# Nanobody design against a putative tellurite resistance protein

The target was a putative tellurite resistance protein from Caudoviricetes.

Target sequence: MFNLFKKKARNAAAEVKKFERKDLMEATVGIAVLIMWADGNAEDSERDKIAKVLANNPALAAFGPEVQSTFNRFDSLCKESGFMLAKVSIMREIQDVKGDPREMEDVLVTGLTVALADGELEEPEEKILRQVATAFGLRIDDYL

Starting nanobody, numbered sequentially like the target: EVQLVESGGGLVQAGGSLRLSCVASGIDVGKRIMAWYRQPPGNERDWVATIIRKLKEYADSVKGRFTVSRDNAKNTLYLQMNSLEPEDTATYYCWDLAKDIWGQGTLVTVSS

Predicted starting complex, target first:
């Protein structure tokens, strides 16, 4: 996600720093799913777009099909348990990177990029981003 | 619809500076993920810089020399290029991620 824009240039994938920690991959997928569900619903077209963006992100390449399986697990949790309960669980996963400034920024920037992928930031998506930033002890205004 | 128009290119000596402009219509540049790319003569397009709200990222080859910015009142994205080198010679394009739309480009030639 962090280097999505590099896909438009030759050698972009070779220059992307790959994630090595499973917790970072899960937090990154987690914030993307929360953004997808931000208004309480996730349409199939949005689901397919975000899943494809995550699967094609060179930073996540070390995890292979685990990215998709993590996405499916969090998405199913939202569908089956309701968004509010699923959000508590997914926020806990996101907070596994708490205390690492680089990883926390990578997660937050991923969420911002996903939210902006279709255009402009919407209020429900901004609310998710603010909640994650607050959980990280970061100021969302430094990023907006 | 969405239109991006680059300008500010030209001939400059090595060590010189240029500022490129990308005037947008149909979008609000202040609210979009936007980027600069360049295409050196006879080569593929290379990424230069991206702006995501307050976040800015740069290709290693231009870090410390180039700065991306925008003026929301003029709906314009900028690329300030300092300490130019002959290797910076290229056609420069701005790009809007959400619409996958490119400008027509502006040529920068850096002579030794």

All structures and binding effects here were computed, and none was measured.

## Step 1: I33L/T50I/R53D

In the starting design, the first reference, binder I33 (CDR1) lay against target T113 and L116. In CDR2, T50 touched target F5, and R53 touched L116 and L144.

The result was a large predicted loss, and no reliable pose emerged. A short, charged aspartate may suit those leucines poorly, but the three mutations could not be separated.

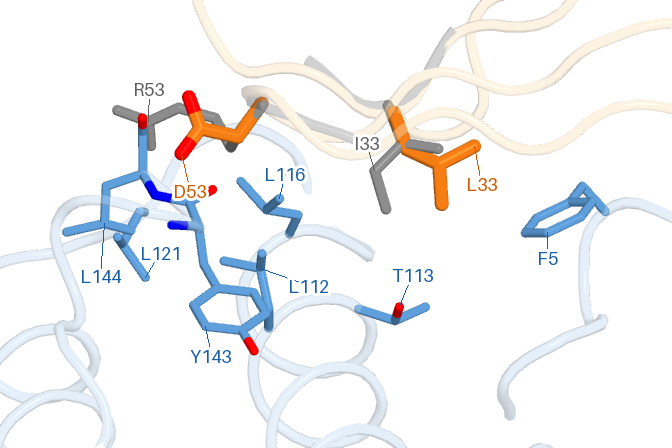
R53D and I33L overlaid on the earlier pose near target T113, L116 and L144, with old side chains gray, new ones orange and target residues blue. Throughout, dashed lines are the polar contacts of just the one model drawn; the description keeps to bonds found in a majority of the models.

## Step 2: R53L

Binder R53, beside target L116 and L144, became leucine.

This gave a predicted gain and a new reference. L53 kept both neighbors, probably suiting them because it is nonpolar. The gain came although binder D46 lost its salt bridge to target R10 and binder I52 loosened from L112.

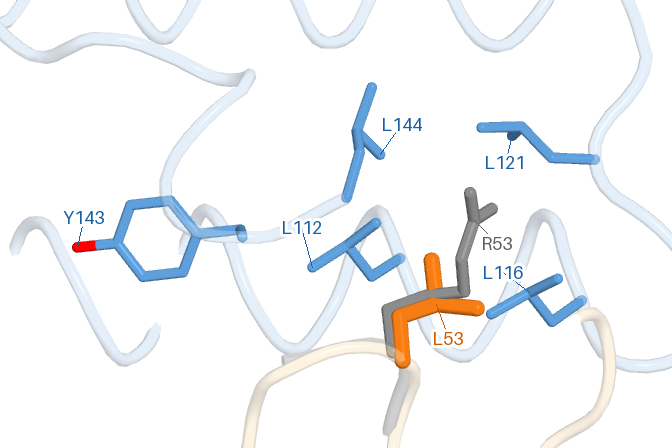
R53L among target L112, L116 and L144.

## Step 3: K31Q

Binder K31, in CDR1, rested against the target's loop residue E120.

Glutamine brought a large predicted loss. Q31 still touched E120, and binder K54 and W95 even added contacts with target D142 and F5. The likely cost was removing a positive charge beside an acidic residue.

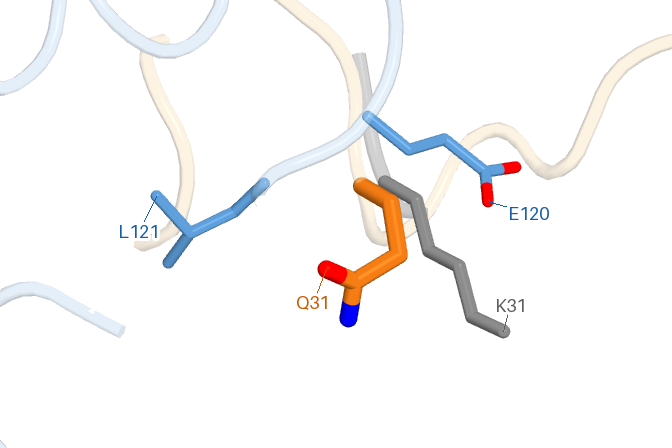
K31Q beside target E120 and L121.

## Step 4: K31H/I52W/K54Y

Binder K31 met target E120, while I52 only grazed the surface around L112. Binder K54 hydrogen-bonded to the target backbone at D141, Y143 and L144.

A large predicted loss followed, with no dependable pose. Two lysines near acidic residues were gone and bulky rings had entered CDR2; either change could have contributed.

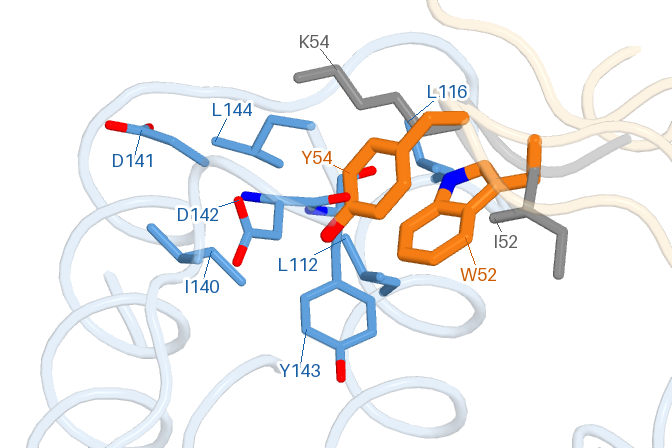
I52W and K54Y overlaid on the earlier pose near target L112, L116 and D141 to L144.

## Step 5: I33F/L55V/E57Q

Binder I33 touched target T113 and L116. In CDR2, L55 touched V109 and Y143, and E57 had no lasting partner.

The combination produced a large predicted gain and became the reference. F33 and V55 kept their predecessors' partners, Q57 reached target M1, and binder K54 and W95 picked up D142 and F5. A better nonpolar fit or the removal of a negative charge may have helped, though no mutation was tested alone.

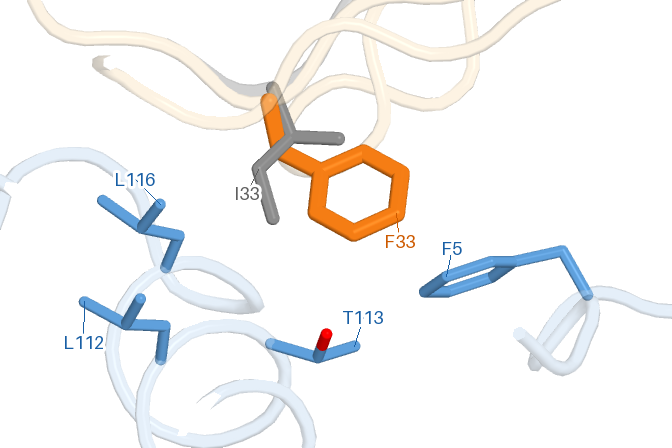
I33F beside target F5, L112, T113 and L116.

## Step 6: R32Q/L53R/A59F

Binder R32 (CDR1) lay against target G119, L53 against L116 and L144, and A59 (CDR2) just brushed E15.

The outcome was a large predicted loss. Q32 scarcely reached G119, R53 kept only L144, and F59 found no steady partner. Binder F33 also lost L116. Thinner packing around that leucine may have outweighed a new salt bridge from binder K31 to E120 and a restored contact from I52 to L112.

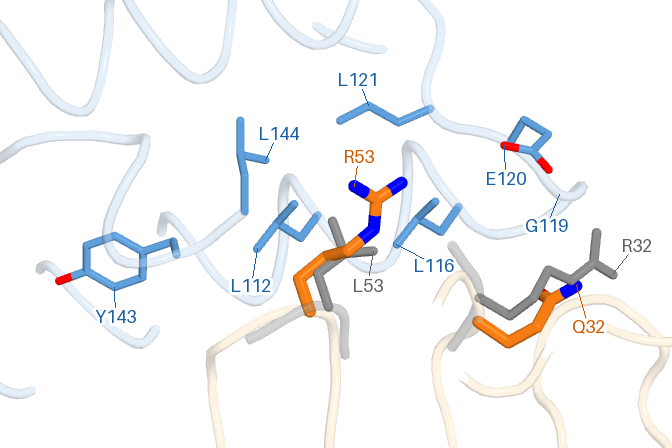
L53R and R32Q near target L116, G119, E120 and L144.

## Step 7: K54E/V55F/L97W

Binder K54 ran along target D141 to L144, V55 touched V109 and Y143, and L97 (CDR3) touched F5 and A117.

This set caused a large predicted loss and left the pose uncertain. Glutamate would plausibly be repelled by target D141 and D142, although crowding by the two rings was also possible.

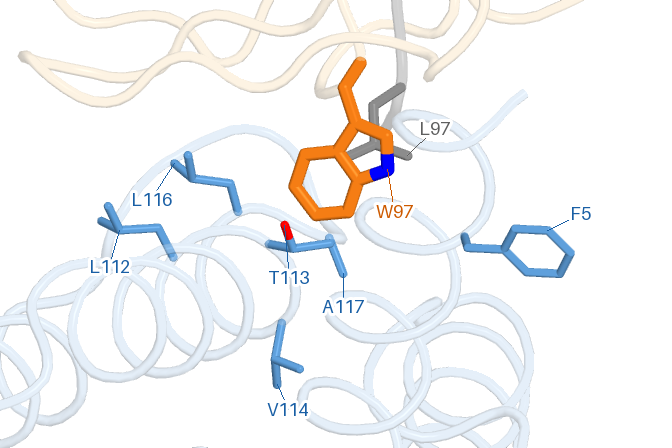
L97W near target F5, T113, L116 and A117.

## Step 8: K31V/I52T/W95F

Binder K31 contacted target E120, I52 skimmed the patch around L112, and W95 (CDR3) leaned on F5.

The variant showed a large predicted loss and could not be placed reliably. Removing K31 had been costly by itself in step 3, so the other mutations could not be judged.

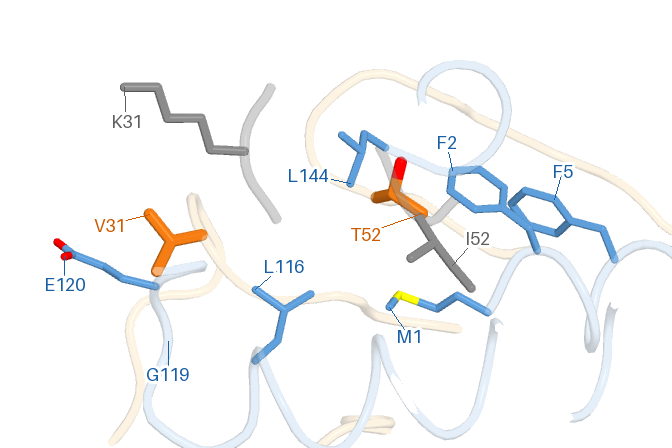
I52T and K31V near target F5, L116, G119 and E120.

## Step 9: T50N/Y58M/D100E

Binder T50 and Y58, in CDR2, had no steady target contacts in the reference. D100, in CDR3, formed a salt bridge with target K6.

A predicted gain made this variant the reference. N50 and M58 also lacked partners, E100 gave up the salt bridge and only brushed target K49, and binder W95 lost F5. The contacts did not explain the improvement.

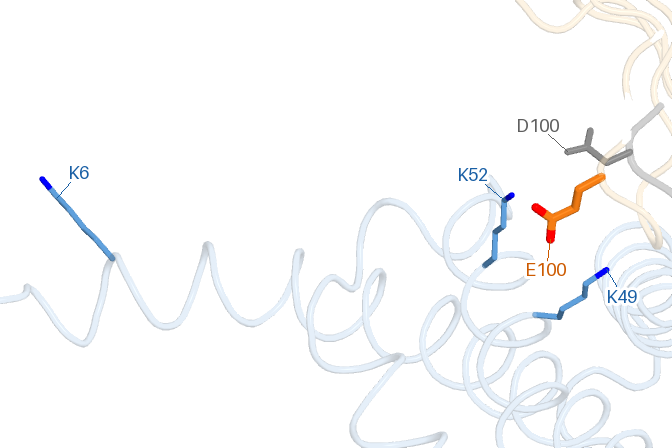
D100E near target K6, K49 and K52.

## Step 10: D28E/I52E/L53I

Binder D28 (CDR1) grazed target E120, I52 touched L112, and L53 touched L112, L116 and L144.

The variant registered a predicted loss, and its pose shifted. I53 kept the same leucines, E52 hydrogen-bonded to target T113, and binder W47 reached K7. However, E28 sat close to the like charge of E120. That repulsion, or the cost of placing E52 against a nonpolar surface, may have outweighed the new bonds.

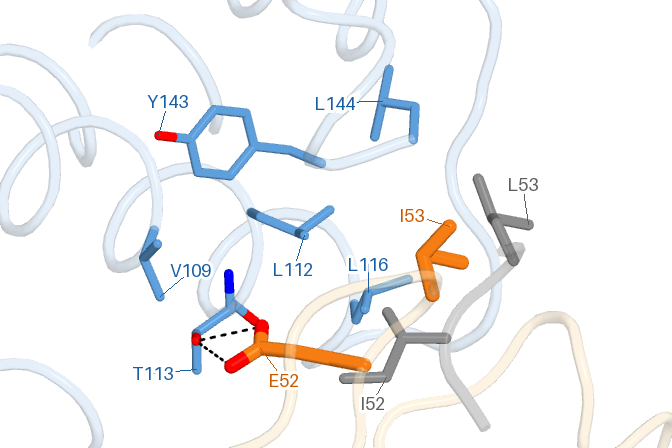
I52E and L53I near target L112, T113, L116 and L144.

## Step 11: I52L/L53F/V55Y

Binder I52 and L53 covered the target's L112, L116 and L144 patch, with V55 against V109 and Y143.

Together the mutations gave a large predicted loss. Yet each new residue reached further: L52 added target L116, F53 added L121, and Y55 added E105. Binder W95 regained F5, while K54 lost D142. The rings may have strained the fit of CDR2 despite the wider contact.

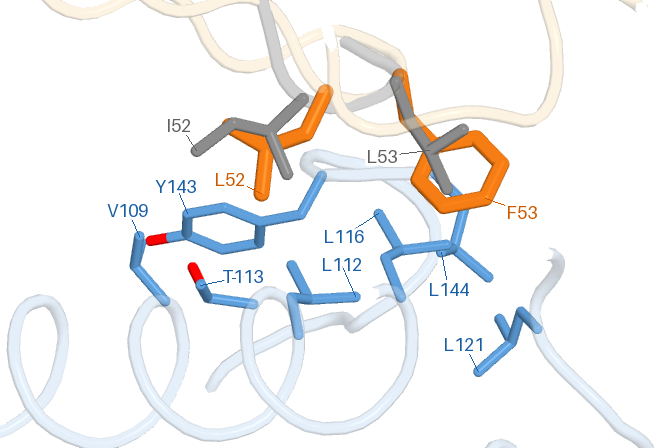
L53F and I52L near target L112, L116, L121 and L144, with the old binder overlaid on the new pose.

## Step 12: K31N/F33N/L53I

Binder K31 touched target E120, F33 touched T113 and L116, and L53 sat among L112, L116 and L144.

A large predicted loss resulted, without a trustworthy pose. Losing the charge at 31 could have sufficed, and polar N33 was probably a poor partner for target L116.

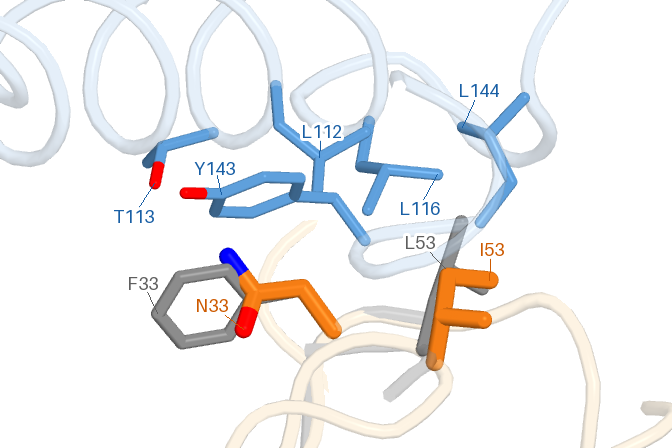
L53I and F33N overlaid on the earlier pose near target T113, L116 and L144.

## Step 13: L53R

Binder L53, against target L112, L116 and L144, reverted to arginine.

Predicted binding was essentially unchanged, and the reference stayed. R53 lost L116 but retained the other leucines, perhaps through its hydrocarbon stem. Leucine's advantage in step 2 thus seemed to depend on the surrounding sequence, and L53R alone was unlikely to explain step 6.

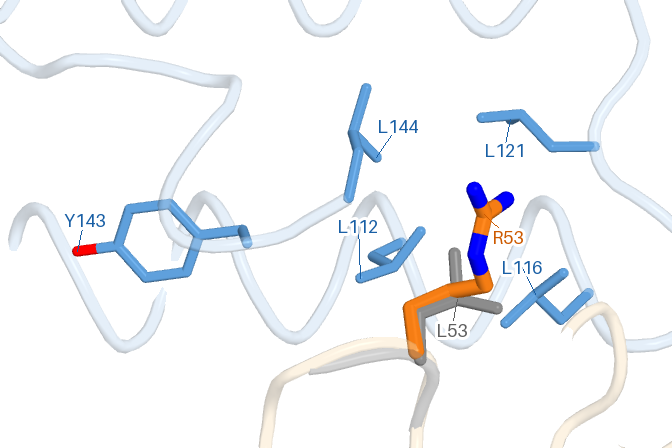
L53R among target L112, L116 and L144.

## Step 14: K31G/F33V/L97S

Binder K31 met target E120, F33 covered T113 and L116, and L97 touched A117.

These smaller residues led to a large predicted loss. G31 only grazed L116 and G119, V33 kept just L116, and S97 hardly reached A117. Binder R32 and K54 also lost G119 and D142. Both the missing charge and the thinner packing probably mattered.

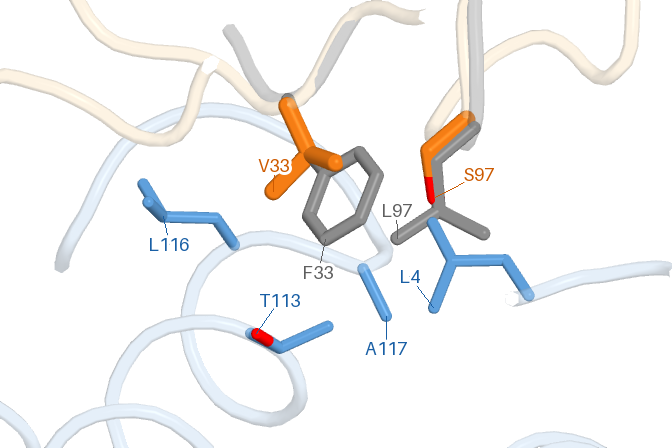
F33V and L97S near target T113, L116 and A117, with the old binder overlaid on the new pose.

## Step 15: F33I/V55I/L97F

Binder F33 lay against target T113 and L116, V55 against V109 and Y143, and L97 against A117.

There was no clear predicted gain or loss, so the reference was kept. I33 and I55 held the same partners, F97 added target L4 and V53, and binder W47 and Q57 reached target F2. These positions apparently tolerated some nonpolar exchanges, though opposing effects could have cancelled.

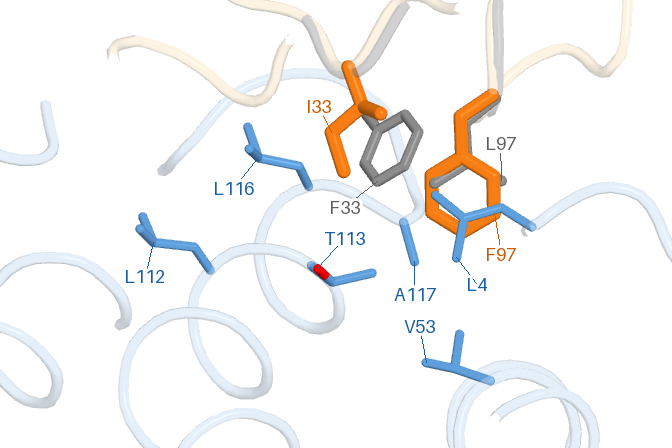
L97F and F33I near target L4, V53, T113, L116 and A117, with the old binder overlaid on the new pose.

## The final design

The best design came from step 9 and carried I33F/T50N/R53L/L55V/E57Q/Y58M/D100E. It showed a large predicted gain over the start, with a confidently modelled interface.

Final sequence: EVQLVESGGGLVQAGGSLRLSCVASGIDVGKRFMAWYRQPPGNERDWVANIILKVKQMADSVKGRFTVSRDNAKNTLYLQMNSLEPEDTATYYCWDLAKEIWGQGTLVTVSS

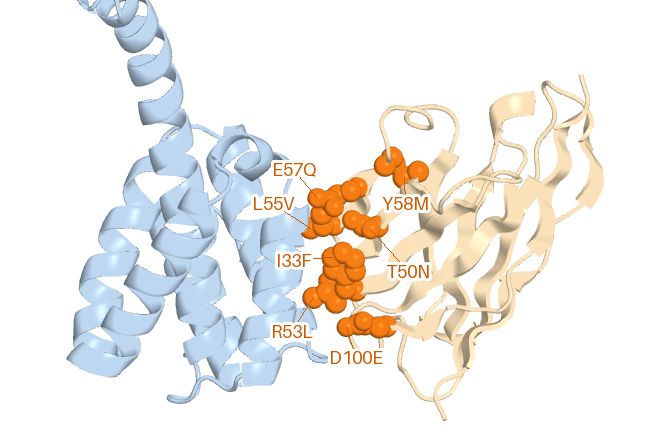
The final complex, with the target pale blue, the binder pale orange and side chains that differ from the start as orange spheres.

## What the predictions favor

The predictions favored nonpolar cover for target V109, L112, T113, L116, A117, Y143 and L144. Binder F33, I52, L53, V55 and L97 supplied it. Isoleucine at 33 and 55 with phenylalanine at 97 did about as well, as did arginine at 53 in the final background.

Beside the target's acidic residues, the predictions favored keeping lysines. The clearest case was binder K31 near E120, since every variant that replaced it showed a large predicted loss. Binder K54 lay against D142 and hydrogen-bonded to the backbone of D141, Y143 and L144, though it was never mutated alone. Binder R32 against G119, and A98 against D118 with a backbone hydrogen bond to K49, completed the interface.

The changes to avoid, judging from combined mutations, were acidic residues at binder positions 52 to 54, aromatic rings at 52 to 55, and small or polar residues at 33 and 97. Additional contacts alone were no assurance of a predicted gain.